Side-chain preferences of a minibinder against bacterial elongation factor Tu

A loop tyrosine is the landmark of this site on bacterial elongation factor Tu, the protein that delivers aminoacyl-tRNA to the ribosome. The site also takes in strands bearing hydrophobic and acidic side chains.

Target sequence: MSNLDFTIGCTVTFFSKKRTSLPNLNYGMYCPHFVIKGTEEYLSINFIDGEDVIFDKEIGANALPLYETVDYSALQAGTEFFIMEGGNVVGEGIVKEIFQHKPHEKK

Starting minibinder, 69 residues: QRSLRAVLKELIAQSRDEEDLERRVRRYFRRRVGPAEAAVVARAVMALYRVAVDRLGGKGFDAVKRALQ

Predicted starting complex, target first:
């Protein structure tokens, strides 16, 4: 019985011309979509941690898959993505590492 | 509004083990935000904890607690 539970370590850039205010990546309330470059599939995610955002500057961040029933397997180290709020491309990023959470080890 | 990392650090200091931490995290947010938001942010805080465990080579709650003190 597996539970899709992993953390997406990434670097991201938010575009000054696409948002009027900086997103906060540290409160667990910012849930945009990743769209893998070259695809049209939207992957809902929840940012859980990140450096203070500076527009147009690459910063580190961590995100979770938002839904257990969605297939996030295309997100691997090196995967490039757009950050979407609806139809608005607010930024872009690249996956640096995938941390697979180990299920409770009791057997 | 506090960052999830700050909340995690505070609650780890008060907790006896991982199960106690999870209970405290859930209780913390149930008292401060709506139910849907509480579930989302509690999951996020526990994910931050598990990343910290991984960064310390999987050594578990006591190692993370020591590292944060």

The structures were modeled, so every effect on binding is a prediction rather than a measurement. In the starting model, the binder's N-terminus and helix 1 met that tyrosine, target Y27, and target D49, while helix 3 ran across target M29, I48, L64 and F99. Each design was built on and compared with the reference, meaning the best design so far. All substitutions were in the binder.

1. V40T was predicted to be strongly deleterious. Binder V40, in helix 3, had only grazed target G28 and N46, and with threonine the complex could not be modeled reliably. Such light contacts do not explain why exchanging a methyl for a hydroxyl cost so much.

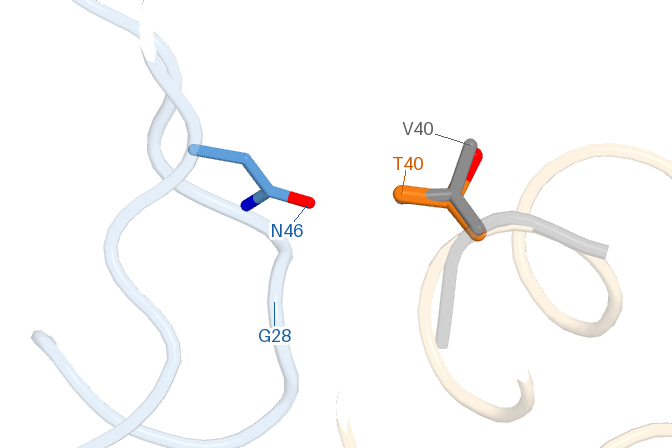
V40T beside target G28 and N46, with the old side chain in gray, the new one in orange and target residues in blue. Dashes in these pictures mark polar contacts in a single prediction; the description keeps to bonds found in a majority of the models.

2. L4R, in helix 1, came out as deleterious in the prediction. The leucine had rested against target Y27 and G28, with a backbone-to-backbone hydrogen bond to target N26. Arginine gave no dependable placement, perhaps because a long, charged side chain suits this close packing poorly.

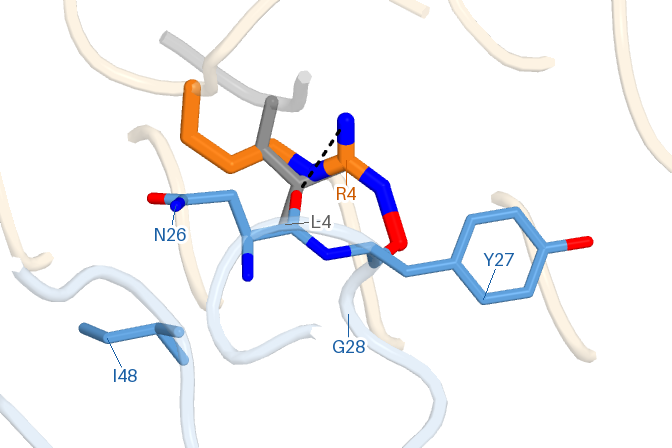
L4R with target N26, Y27, G28 and I48.

3. For D54P, the predicted effect was severely deleterious. The aspartate had just brushed target F99, and the variant's binding mode was uncertain. Proline lacks the amide hydrogen needed for helical hydrogen bonding, so distortion of helix 3 is a likelier cause than the lost contact.

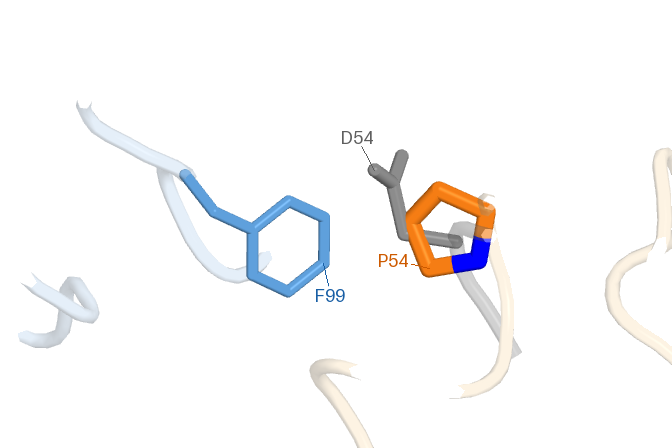
D54P laid onto the earlier design's pose, near target F99.

4. R50Y was predicted to be highly beneficial and became the reference. The helix 3 arginine had lain against target H101, whereas tyrosine reached both H101 and K102, plausibly because its ring offered a broader packing surface. Elsewhere, binder R43 gained a hydrogen bond to the backbone of target L4, and binder V41 eased away from target G28.

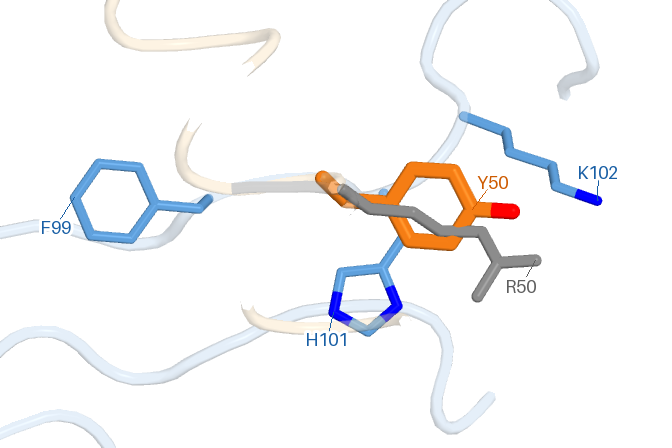
R50Y with target F99, H101 and K102.

5. A strongly deleterious effect was predicted for L48F. This helix 3 leucine had fitted against target I48 and D49. No trustworthy arrangement emerged with phenylalanine, whose rigid ring may have been too bulky for that stretch of strand.

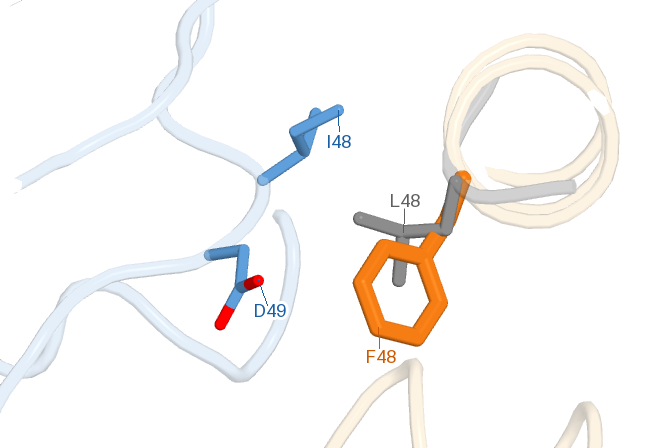
L48F next to target I48 and D49.

6. R5I was predicted to be deleterious. Arginine had tied helix 1 to target D49 through a salt bridge, while isoleucine kept no consistent contact. The hydrogen bond from binder R43 to target L4 also disappeared, though the missing charge pair is the simplest explanation.

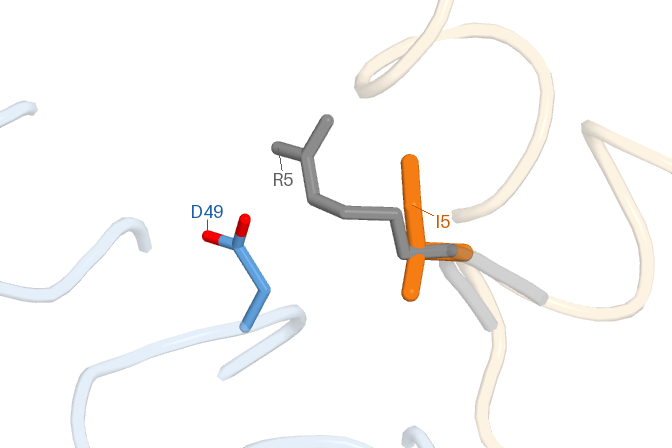
R5I and target D49.

7. The prediction for L4V was deleterious. Valine preserved the backbone hydrogen bond to target N26 and the packing against Y27, but lost the reference leucine's contacts with target G28 and I48. Binder L48 also came off target I48, and binder R43 lost its bond to target L4. Hydrophobicity without leucine's reach was apparently insufficient.

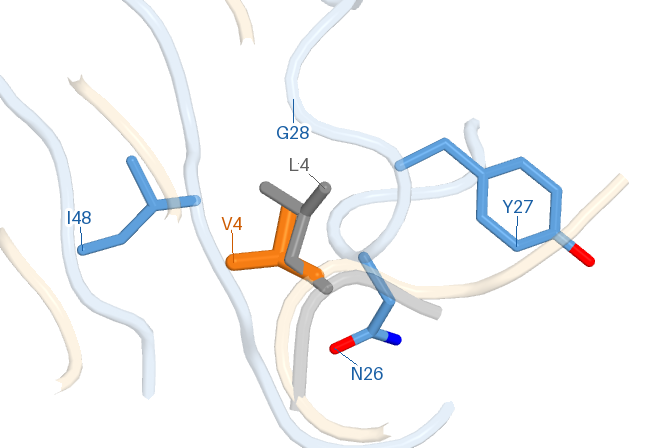
L4V among target N26, Y27, G28 and I48.

8. A47V, in helix 3, was computed to be markedly deleterious. Alanine had sat against target L64, and valine touched target I48 and H101 as well. However, binder Y50 lost target K102, binder V51 lost target F99, and binder R43 lost its bond to target L4. The added bulk probably kept the helix from seating closely.

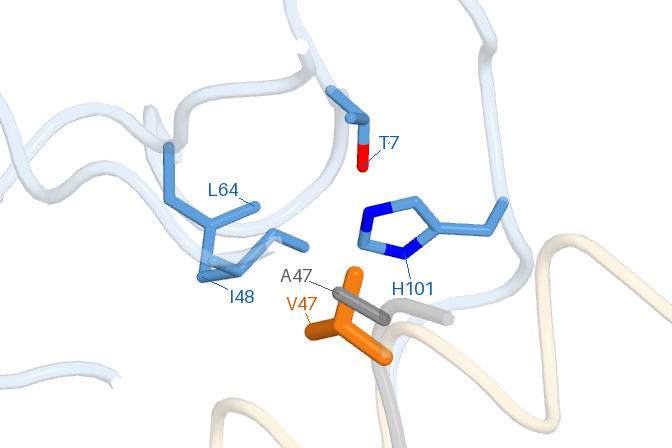
A47V with target T7, I48, L64 and H101.

9. Y50D had a deleterious predicted effect. In place of the ring's packing against target H101 and K102, aspartate touched and hydrogen-bonded to target H101 and H104. Binder E18 also bonded to target H104, and binder D54 no longer sat near the like-charged target E97, but binder V51 lost target T7. The polar gains seemingly did not repay the lost packing.

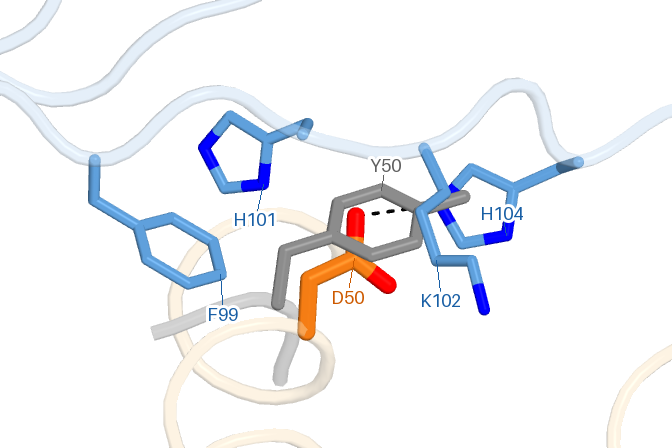
Y50D with target F99, H101, K102 and H104.

10. V41L was predicted to be beneficial and joined R50Y in the reference. Valine had only skimmed target Y27, G28 and M29, while leucine settled against G28. Its extra length likely helped helix 3 meet the loop.

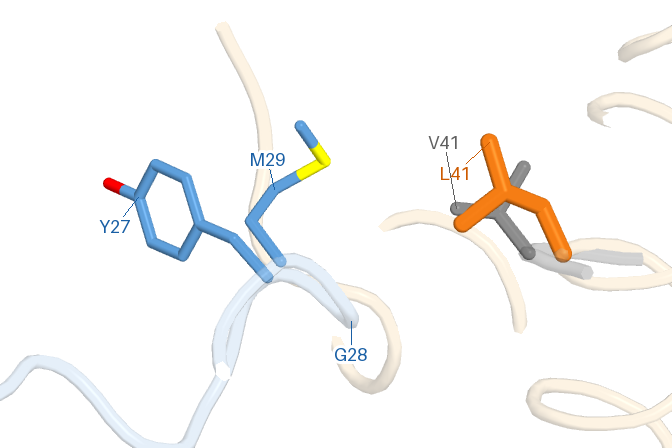
V41L beside target Y27, G28 and M29.

11. With L48K, the prediction was strongly deleterious. Lysine exchanged leucine's packing against target I48 and D49 for a salt bridge to D49, and binder R5 lost its own bridge to that residue. The design thus appeared to sacrifice hydrophobic contact merely to relocate a charge pair.

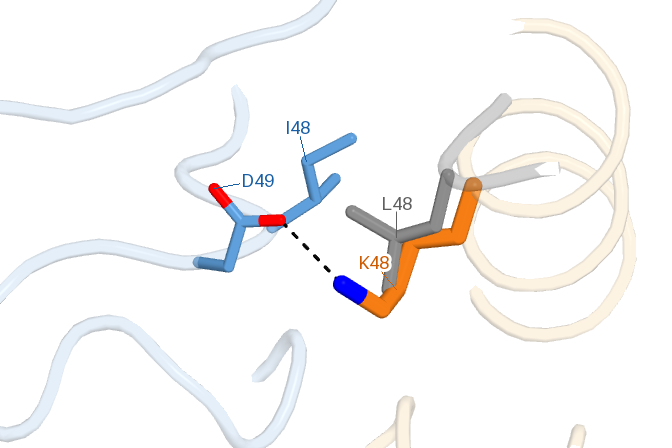
L48K with target I48 and D49.

12. A47W was predicted to be severely deleterious. Tryptophan retained the reference alanine's contacts with target L64 and H101 and added hydrogen bonding to the backbone of target L4 and F6. Those contacts do not account for the result, although accommodating so large a ring may have strained the fit.

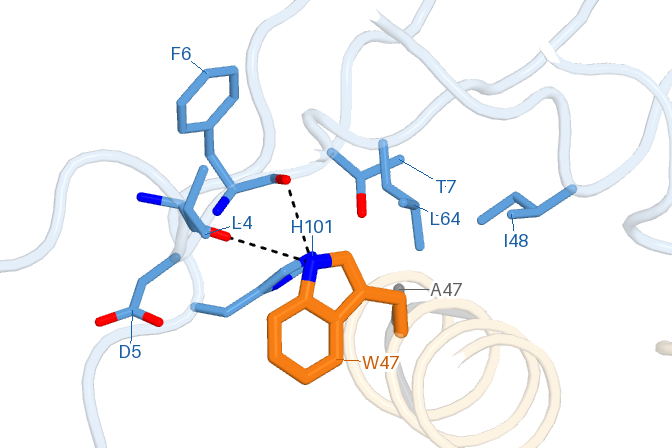
A47W amid target L4, D5, F6, T7, I48, L64 and H101.

13. A beneficial effect was predicted for V40K, which was carried into the reference. Valine had made only glancing contact with target N46, whereas lysine hydrogen-bonded to the backbone of target G28. Given the threonine result, a polar group here may pay off only when it can reach a partner.

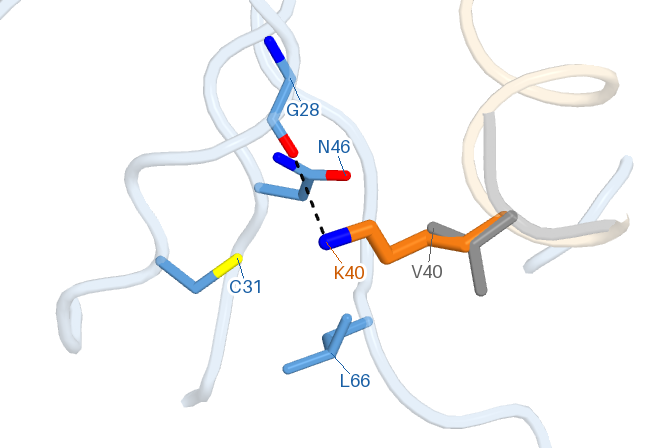
V40K with target G28, C31, N46 and L66.

14. A47L came out as highly deleterious in the prediction. Alanine had nestled against target L64 and H101, but the leucine variant could not be placed with confidence. Together with valine and tryptophan, this suggested room for only a very small side chain.

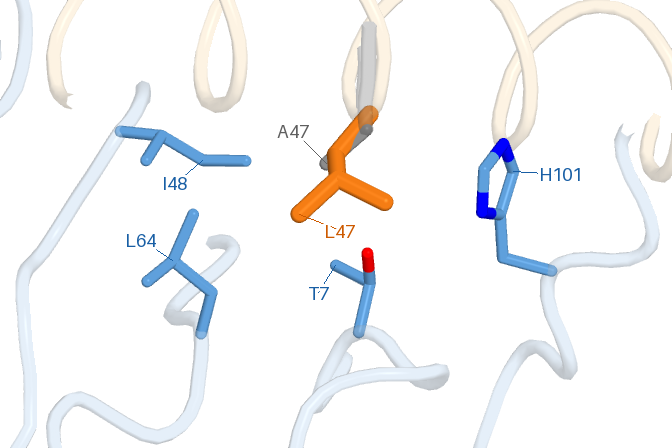
A47L near target T7, I48, L64 and H101.

15. R55K was predicted to be neutral, leaving the reference unchanged. The helix 3 arginine had lightly touched target N62 and F99. Lysine leaned on F99, and binder R43 picked up target L64, without evident net benefit.

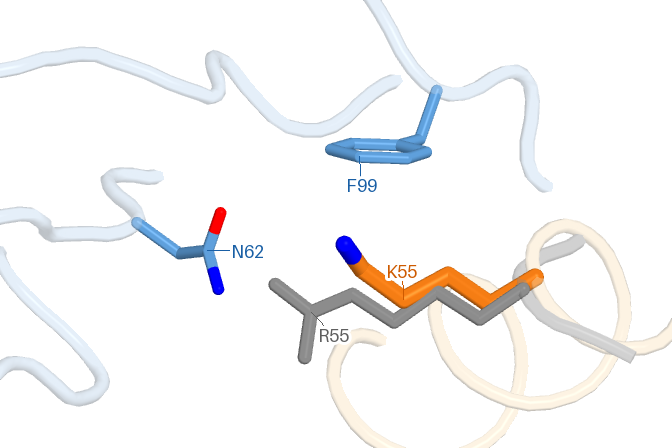
R55K beside target N62 and F99.

16. The predicted effect of D54E was neutral, and it was not kept. Glutamate maintained contact with target F99 while avoiding aspartate's close approach to the acidic target E97. Binder R43 and R55 gained packing against target L64 and F99, respectively. The like-charge pairing was presumably a minor burden.

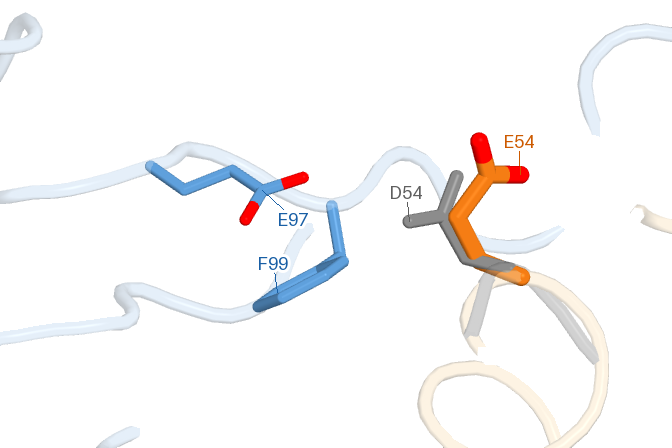
D54E with target E97 and F99.

The best design overall was V40K+V41L+R50Y. The combination was predicted to be strongly beneficial relative to the start, and its interface was modeled with confidence.

Final sequence: QRSLRAVLKELIAQSRDEEDLERRVRRYFRRRVGPAEAAKLARAVMALYYVAVDRLGGKGFDAVKRALQ

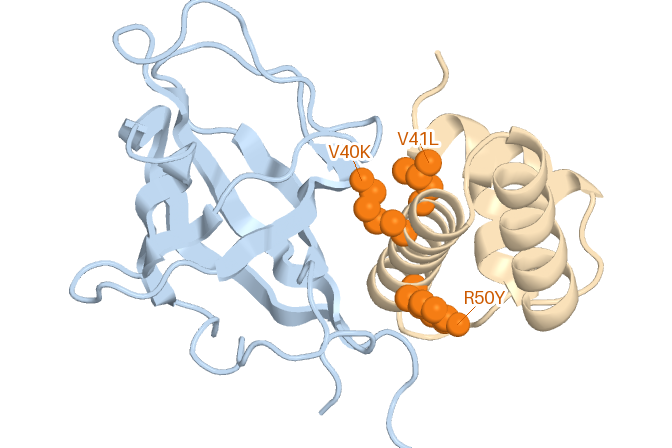
The whole final complex, with the target in pale blue, the binder in pale orange and the side chains of V40K+V41L+R50Y as orange spheres.

In helix 1, the predictions favor leucine at binder position 4, spanning target Y27, G28 and I48, and arginine at 5, paired with target D49. In helix 3, they favor alanine at 47 against target L64 and leucine at 48 against target I48. Around that center, they prefer lysine at 40 to reach the backbone of target G28, leucine at 41 to pack against the same glycine, and tyrosine at 50 to cover target H101 and K102. Binder positions 54 and 55 tolerated substitutions that kept their charge.

The models argue against enlarging binder position 47, placing phenylalanine or lysine at 48, shortening or charging 4, and removing the charge at 5. They also disfavor threonine at 40, aspartate at 50 and proline at 54. New hydrogen bonds or salt bridges brought no predicted benefit when they came at the expense of existing packing.